The starting design was an antibody Fv modelled against small ribosomal subunit protein uS17.

Target sequence: MNKNEKMVRSLMGTVVSNKMNDTVVVRVERRVKHPKYGKFIKRSTKIHAHDKGNEGQIGDIVTIRECRPISKTKSWTLVKINERAEKVE

Starting design: VH: EVQLVQSGAEVKKPGSSVKVSCKASGGTFSSSIISWVRQAPGQGLEWMGVITVIFGATNYAQKFQGRVTITADESTSTAYMELSSLRSEDTAVYYCARLNRSGVTLDYWGQGTLVTVSS VL: NFMLTQPHSVSESPGKTVTISCTRSSGDIGSIFIQWYQQRPGSAPTTVIYEDNKRPSGVPDRFSGSIDSSSNSASLTISGLKTEDEADYYCQSLDDDGRYDVFGGGTKLTVL

This is the structural model for those sequences.
């Protein structure tokens, strides 16, 4: 274990793509109350996270954290898979 | 200079909800990570949850899951914490705090908002 | 996950040195960053130590932080105690997943 690597703040989201090598695309959702109409609406952001070996699958609930930049668009890494996607029969 | 200014004290009945605001000035609100911490009279600090504003991502302490909602309004640079189904043991001072960039350190604290729950 | 345990109170005379401990119940203290907050009566907390041993600007160098792997604990040491140091002190970290903040129970420092 690398003892110099200490934990920093992480996020949770849902894997929406795993097509790229060693990369998952993670959707981070929030619900906000519409200021005019009062209904809740969804907002989301997609984050590219390093996933060595492509362990994440679409629909998985995962934890990601910021890391040193791996590429221009990838400065996040997969920490763990919290829940596997439900299997469809 | 970063400042966090919270809404004023509130008195609430059991079973109701409270929504505390936390207006940020200084720095860039969209890059903020805002944590909420409460303190019952004579007790220690109790973490409630956090929002990473740029992503709208929240994490809540298990104790408050289902009762707490943390939101942010970028147009007003204001975070909110709403606690529902209030009980007398929810009487506390509620603090918002801005975390450092890595989300590790609560660098700046609001002045606190006293919420008293009594019948 | 884990708890951070602090003594309920400590006391010491002005000019002396006090150490406040923060013991991690499970897992390695070396895998997390420990912060220390000072809270004077009626005030919001302020940071006195972050990332184990770093001081924010304006915090006197008589405040120091350390990590002891053998006892699985962090320590806040205050030397040259002054009456204004009388306060409650809290240690804090992230959990192992980086999602949840963990606070110690707090230590009341009395300066006699």
């Amino acid at each position: 274990m690398n003892k110099n690597e200490k934990m920093v703040r992480s996020l949770m989201g849902t894997v929406v793509s795993n097509k790229m090598n060693d990369t998952v695309v993670v959707r981070v959702e929030r619900r906000v109350k519409h200021p005019k109409y009062g209904k809740f609406i969804k907002r989301s952001t997609k984050i590219h996270a390093h996933d060595k070996g492509n362990e994440g699958q679409i629909g998985d609930i995962v934890t990601i954290r910021e890391c040193r930049p791996i590429s221009k668009t990838k400065s996040w890494t997969l920490v763990k898979i919290n829940e596997r996607a439900e299997k469809v029969e | 200079e970063v400042q966090l200014v919270q809404s004023g004290a509130e008195v609430k009945k059991p079973g109701s909800s409270v929504k505390v605001s936390c207006k940020a000035s200084g720095g860039t609100f969209s890059s903020s990570i805002i944590s909420w911490v409460r303190q019952a009279p004579g007790q220690g600090l109790e973490w409630m949850g956090v929002i990473t504003v740029i992503f709208g991502a929240t994490n809540y302490a298990q104790k408050f899951q289902g009762r707490v909602t943390i939101t942010a309004d970028e147009s007003t640079s204001t975070a909110y914490m709403e606690l529902s189904s209030l009980r007398s043991e929810d009487t506390a001072v509620y603090y918002c705090a801005r975390l450092n960039r890595s989300g590790v350190t609560l660098d700046y604290w609001g002045q606190g908002t006293l919420v008293t729950v009594s019948s | 996950n884990f708890m951070l345990t602090q003594p309920h109170s400590v006391s010491e005379s002005p000019g002396k040195t006090v150490t406040i401990s923060c013991t991690r119940s499970s897992g390695d203290i070396g895998s997390i960053f420990i912060q220390w907050y000072q809270q004077r009566p009626g005030s919001a907390p302020t940071t006195v130590i972050y990332e184990d041993n770093k001081r924010p600007s304006g915090v006197p160098d008589r405040f120091s932080g350390s990590i002891d792997s053998s006892s699985n604990s962090a320590s806040l040491t205050i030397s040259g105690l002054k009456t204004e140091d009388e306060a409650d002190y809290y240690c804090q970290s992230l959990d192992d997943d980086g999602r949840y903040d963990v606070f110690g129970g707090g230590t009341k420092l009395t300066v006699l």

Numbering runs sequentially along each chain, with no antibody scheme applied. Binder residues are marked heavy or light, and all others belong to the target. Nothing here was measured: the structures were predicted, and every effect on binding reflects how a model judged the interface.

The Fv sat mainly on the target's N-terminal loop, from K6 to S10. CDR-L1 hydrogen bonded to K6 and M7, light D52 in CDR-L2 formed a salt bridge with K6, and CDR-H3 and CDR-L3 gathered around V8 and R9. CDR-L3 also reached M12, T63 and K80, while CDR-H2 covered a largely hydrophobic patch of strand residues around L11. Each step below was made on the working design, meaning the best variant up to that point, and compared with it.

## Step 1: heavy F55L, L99W and G103R

Heavy F55L, heavy L99W and heavy G103R were made together. The phenylalanine had rested against L11, T45, I47 and W76, the leucine had grazed R9, and the glycine had made a backbone hydrogen bond to R9.

The variant underperformed the starting design in silico, and the model could not place it reliably. A less well filled hydrophobic patch or crowding near R9 could have been responsible, but the effects could not be separated.

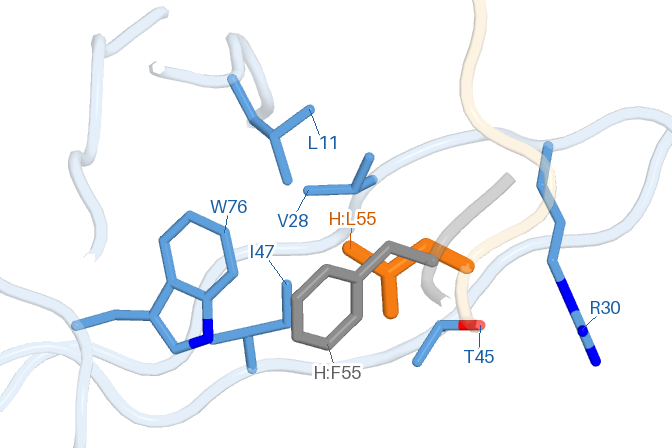
Heavy F55L beside target L11, V28, R30, T45, I47 and W76, with the old side chain gray, the new one orange and the target blue. In every panel, a dashed line is a polar contact in that particular model; only those that persist from model to model count as bonds in the text.

## Step 2: light F33D

Light F33D put an aspartate in CDR-L1 where an aromatic ring had lain against K6. The predicted effect was negative, and no dependable pose emerged. An acid beside a lysine can form a salt bridge, but K6 already had light D52 as a partner. The ring was probably more useful as a surface for the lysine's hydrocarbon stem.

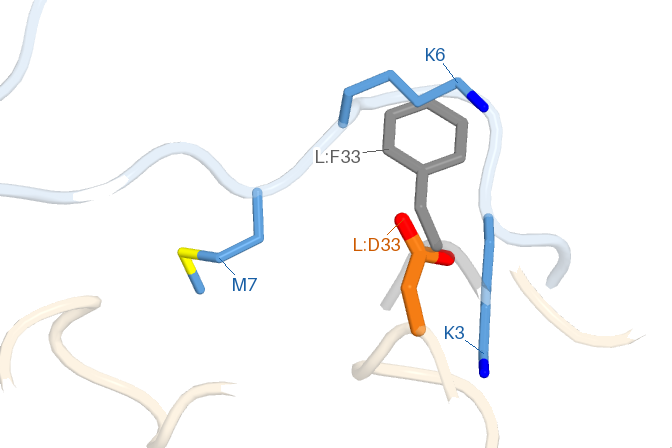
Light F33D with target K3, K6 and M7.

## Step 3: light F33Y

Light F33Y added a hydroxyl to the same ring next to K6. This variant was predicted to bind more tightly and became the working design.

The tyrosine lay against K6 as the phenylalanine had, so the contacts did not explain the gain. A ring with a polar tip may simply have suited the surroundings of a charged residue better.

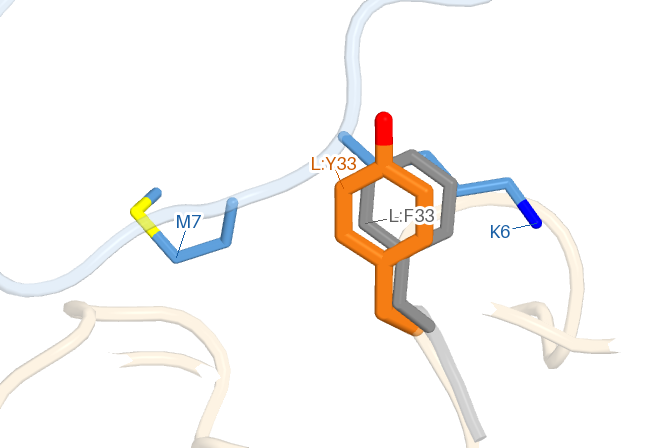
Light F33Y next to target K6 and M7.

## Step 4: light L94G

Light L94G removed a CDR-L3 side chain that had nestled against M7, V8 and R9. The modelled interaction got much weaker, and the Fv's position became uncertain. Glycine presumably left a gap beside the target loop, and it may also have made CDR-L3 more flexible.

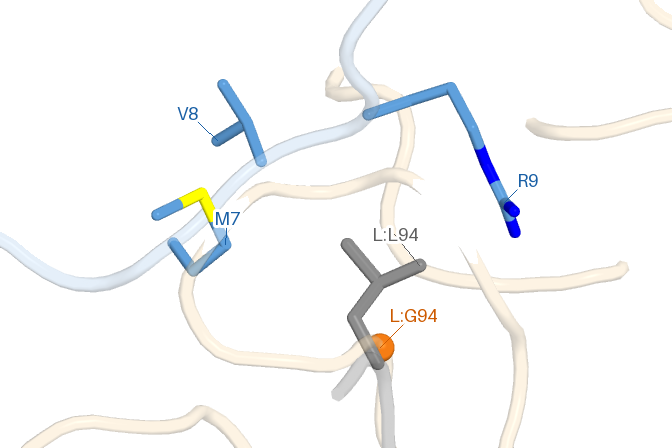
Light L94G overlaid beside target M7, V8 and R9.

## Step 5: light D101Q

In CDR-L3, light D101Q exchanged the aspartate that formed a salt bridge with R9 for a longer, neutral amide. By the model, the variant was far less likely to bind, and it had no trustworthy pose. Glutamine can hydrogen bond but cannot balance an arginine's charge, which probably mattered with R9 so closely surrounded by the binder's loops.

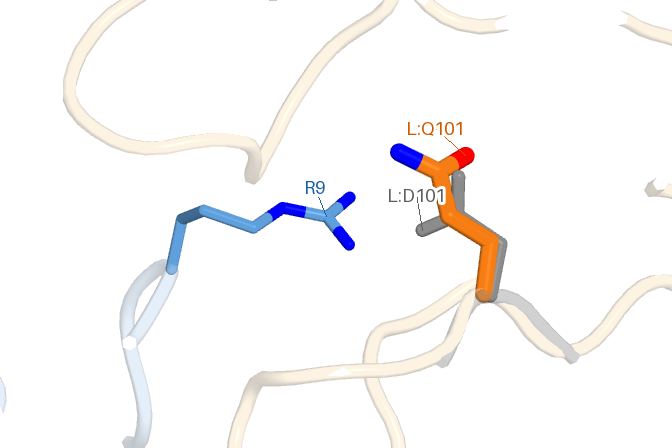
Light D101Q overlaid next to target R9.

## Step 6: light G30V

Light G30V introduced a branched side chain at a CDR-L1 glycine that only skimmed K6. The variant was predicted to bind more weakly. The valine's contact with K6 was just as marginal, so the interface offered no clear reason. The loop may have preferred a backbone shape that glycine adopts more easily.

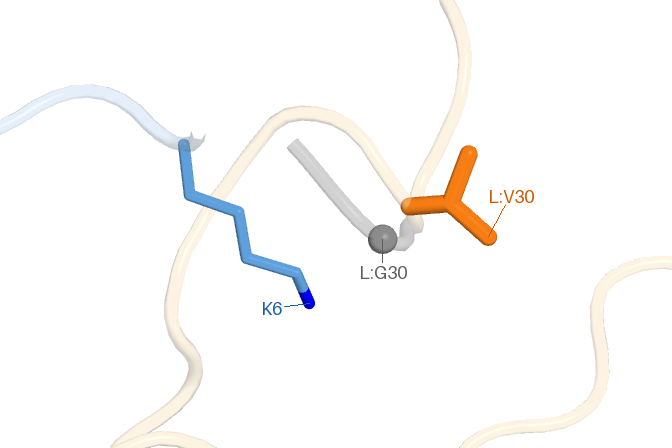
Light G30V near target K6.

## Step 7: heavy G103P, light Y33L and D96S

This step combined heavy G103P, light Y33L and light D96S. Beforehand, the glycine's backbone had bonded to R9, the tyrosine had leaned on K6, and the aspartate had brushed M7.

The predicted effect was strongly negative, with no reliable arrangement of the complex. Proline could have distorted CDR-H3, and leucine lacked the flat face that K6 had rested on, but no single mutation could be blamed.

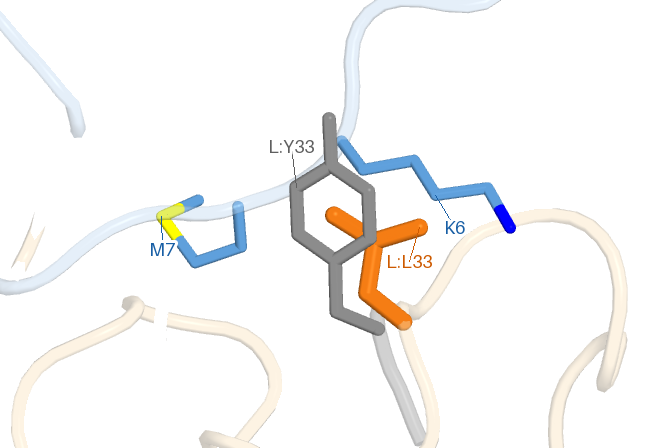
Light Y33L superimposed near target K6 and M7.

## Step 8: light G98S

Light G98S added a small polar side chain where CDR-L3 paired with S10, backbone to backbone. It underperformed the working design by a wide margin in silico, and its contacts could not be read with confidence. Serine can make the same backbone bonds in principle, so the likely problem was a lack of room or a loop geometry that needed glycine.

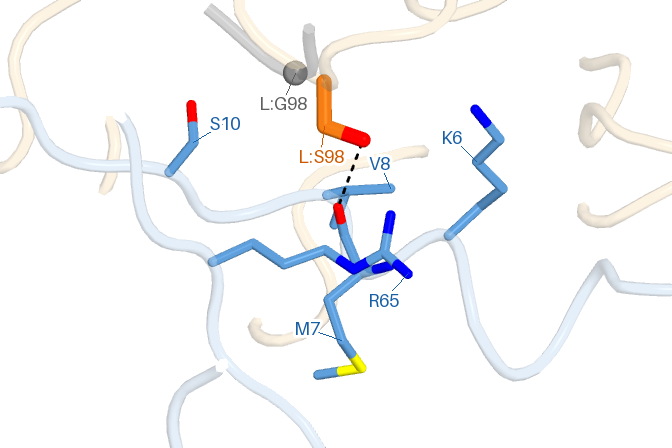
Light G98S among target K6, M7, V8, S10 and R65.

## Step 9: heavy G103E

Heavy G103E placed an acid at the CDR-H3 glycine whose backbone hydrogen bonded to R9. Predicted binding was much weaker, and the model settled on no convincing pose. Any attraction between glutamate and R9 was apparently outweighed by the cost of fitting a side chain there.

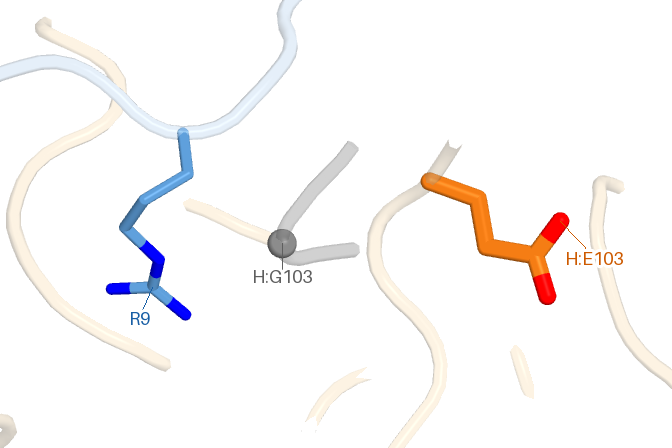
Heavy G103E overlaid beside target R9.

## Step 10: heavy T52L, light Y33I and L94D

Heavy T52L, light Y33I and light L94D went in as a set. In the working design, the threonine made only glancing contact with L11, the tyrosine sat against K6, and the leucine met M7, V8 and R9.

The set left the Fv far less likely to bind, by the model, and without a well-defined placement. Putting a charge at light 94 was a plausible cause, given the predicted cost of losing that leucine in step 4, though either of the other mutations could have contributed.

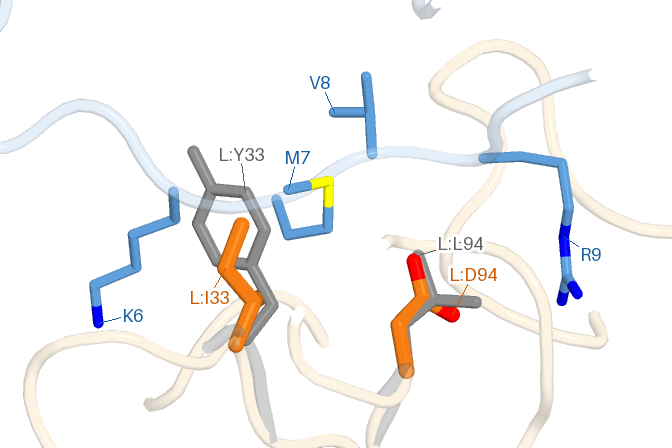
Light L94D and light Y33I superimposed near target K6, M7, V8 and R9.

## Step 11: light R99D

Light R99D reversed the charge of a CDR-L3 arginine that lay across M12 and T63 and made a backbone hydrogen bond to R9. The modelled interaction weakened sharply, leaving no credible pose. Aspartate was probably too short to cover the same surface, and it added negative charge to an already acidic loop.

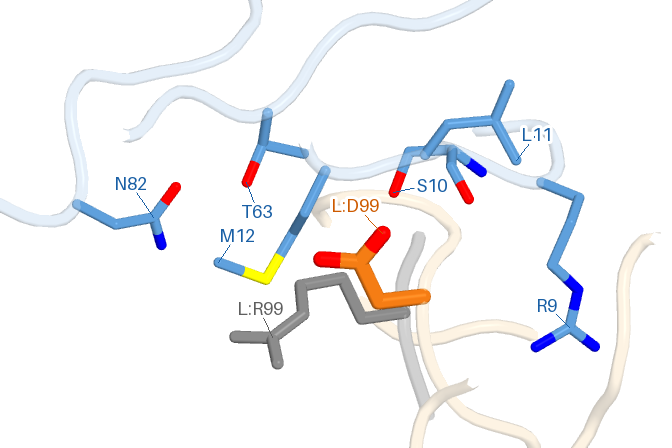
Light R99D overlaid among target R9, S10, L11, M12, T63 and N82.

## Step 12: heavy A57W, light G30Q and I32W

Heavy A57W was combined with light G30Q and light I32W. The alanine had been just within reach of L11, V28 and E29, the glycine had grazed K6, and the isoleucine had a backbone hydrogen bond to K6.

In silico, this variant fell far behind the working design, and its binding mode was unresolved. Every mutation added bulk, so crowding was a reasonable guess, although its location was unknown.

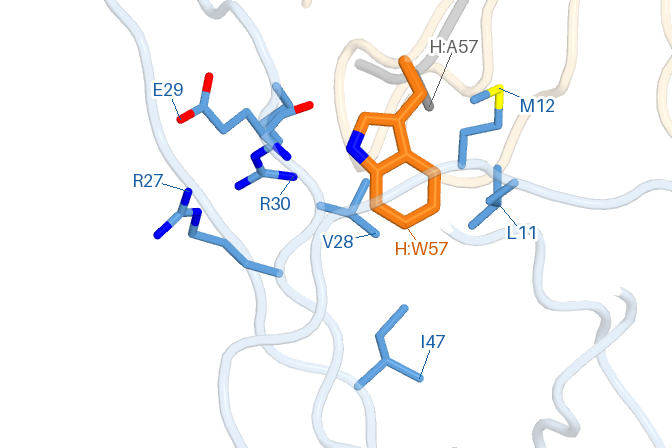
Heavy A57W superimposed near target L11, M12, R27, V28, E29, R30 and I47.

## Step 13: heavy F55K

Heavy F55K swapped the CDR-H2 ring seated on L11, T45, I47 and W76 for a lysine. The predicted effect was large and negative, and the model gave no firm pose. Lysine probably filled the patch poorly and paid a penalty for bringing its charge onto a mostly nonpolar surface.

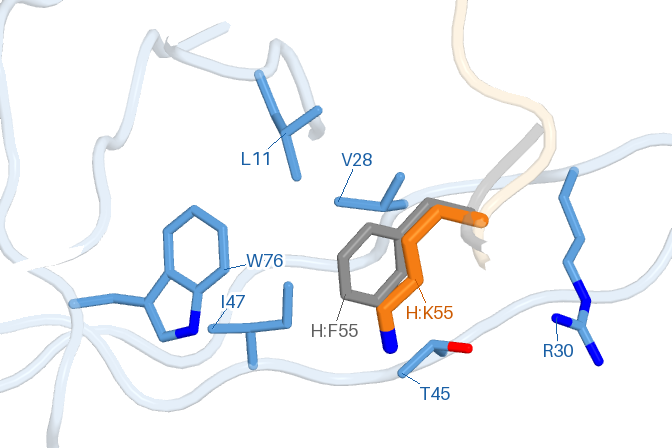
Heavy F55K overlaid among target L11, V28, R30, T45, I47 and W76.

## Step 14: light D97K

Light D97K changed a CDR-L3 aspartate that lay against K80, formed a salt bridge with it, and made a backbone hydrogen bond to S10. The model rated the variant less likely to bind and could not position it with confidence. Replacing an ion pair with neighbouring positive charges was the simplest explanation.

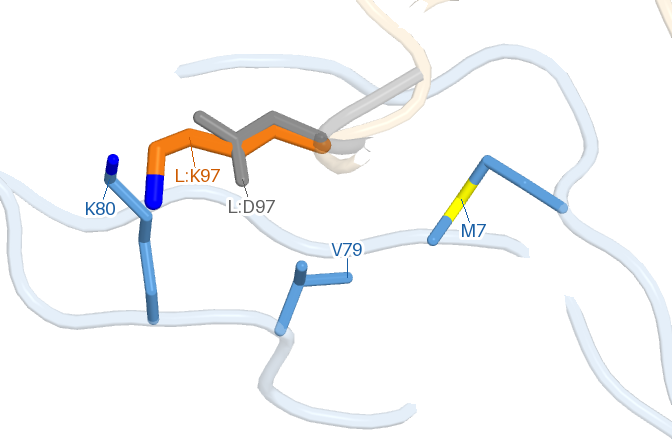
Light D97K superimposed beside target M7, V79 and K80.

## Step 15: heavy G103Y

Heavy G103Y put an aromatic side chain on the glycine that bonded to R9 through its backbone. The variant was predicted to bind far more weakly, with no dependable structure to inspect. Since glutamate and tyrosine fared alike despite their different chemistry, space or backbone shape seemed the likely constraint. The mixed variants carrying arginine or proline here were consistent with that reading.

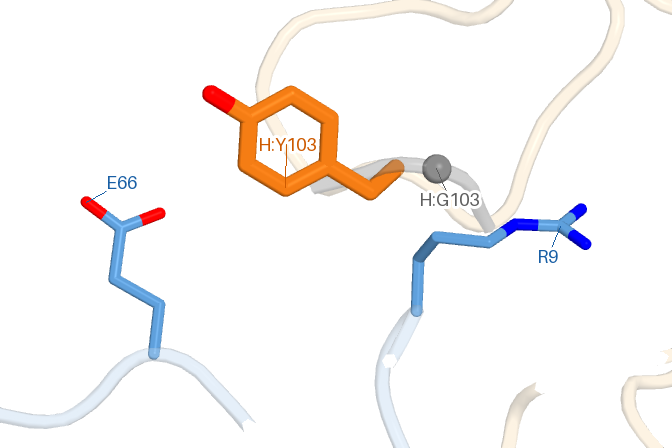
Heavy G103Y with target R9 and E66.

## Step 16: heavy A57I

Heavy A57I enlarged the CDR-H2 alanine at the fringe of L11, V28 and E29. The modelled interaction got stronger, and the mutation joined light F33Y in the working design.

Isoleucine made real packing contact with L11 and V28, probably extending the hydrophobic surface covered by heavy F55. Elsewhere, light Y33 gained contact with V8 and light D96 gained a backbone hydrogen bond to K80, while light L94 lost its packing against M7. The tryptophan in step 12 may have been too large for this spot, but it was never tested alone.

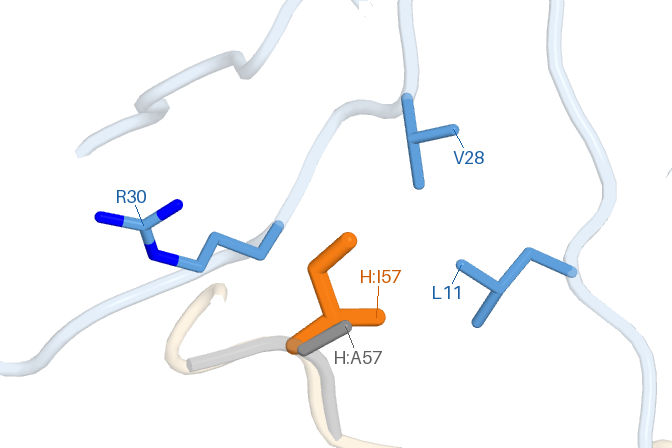
Heavy A57I overlaid beside target L11, V28 and R30.

## Step 17: heavy I54K, light S31T and I32M

Heavy I54K came with light S31T and light I32M. The heavy-chain isoleucine had no consistent target contact. Light S31 had paired with M7 backbone to backbone, and light I32 had a backbone hydrogen bond to K6.

The combination outperformed the working design in silico, and all three mutations were kept. Both new light-chain residues preserved those bonds, heavy K54 found no regular partner, and light L94 regained its contact with M7. The mutated residues' own contacts did not account for the gain, and none could be credited individually.

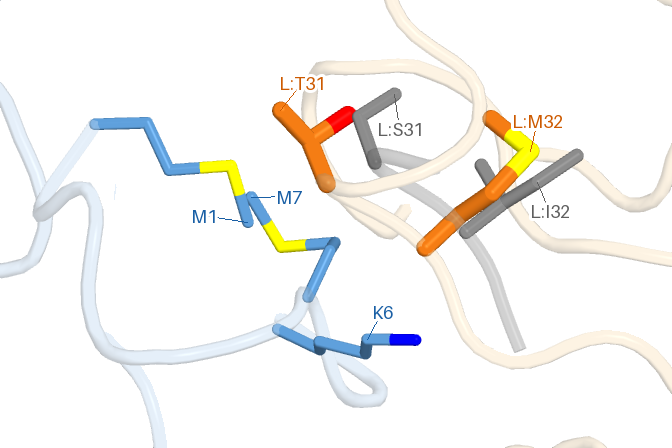
Light S31T and light I32M with target M1, K6 and M7.

## The best design and what the predictions favored

The variant from step 17 ranked highest: VH: EVQLVQSGAEVKKPGSSVKVSCKASGGTFSSSIISWVRQAPGQGLEWMGVITVKFGITNYAQKFQGRVTITADESTSTAYMELSSLRSEDTAVYYCARLNRSGVTLDYWGQGTLVTVSS VL: NFMLTQPHSVSESPGKTVTISCTRSSGDIGTMYIQWYQQRPGSAPTTVIYEDNKRPSGVPDRFSGSIDSSSNSASLTISGLKTEDEADYYCQSLDDDGRYDVFGGGTKLTVL

It carried heavy I54K and A57I with light S31T, I32M and F33Y, and was predicted to bind far more tightly than the start. Its modelled interface was moderately confident. The framework also took part, with heavy T69 against F40 and heavy E82 in a salt bridge with target K33.

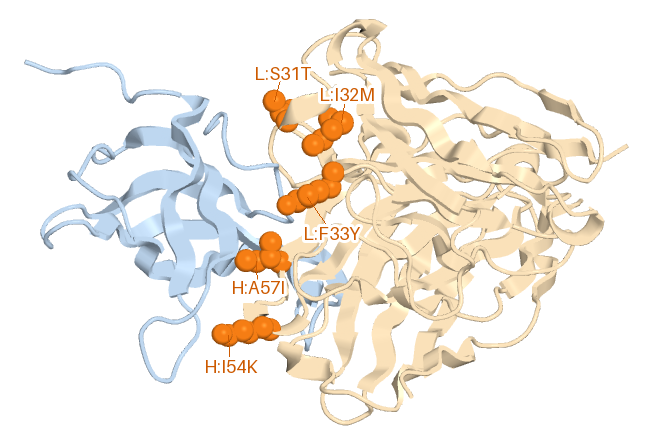
The final complex, with the target pale blue, the binder pale orange and the side chains that differ from the start as orange spheres.

Along the target's N-terminal loop, the predictions favored backbone hydrogen bonds supported by close packing. That meant an aromatic ring at light 33 against K6 and V8, preferably tyrosine, and a leucine at light 94 against M7, V8 and R9. On the strand patch around L11, they favored phenylalanine at heavy 55 and a medium-sized hydrophobic residue, isoleucine, at heavy 57.

Charge appeared to help where it had a specific partner, as with the aspartates at light 101 for R9 and light 97 for K80. Light D52 also paired with K6 but was never varied. Simply adding acids against this basic target was not favored: aspartate underperformed both the ring at light 33 and the long arginine at light 99.

By these predictions, a designer should avoid putting charge on the hydrophobic patch, removing the CDR-L3 salt bridges, or replacing the interface glycines. Heavy G103 and light G98 were especially sensitive, and light G30 less so.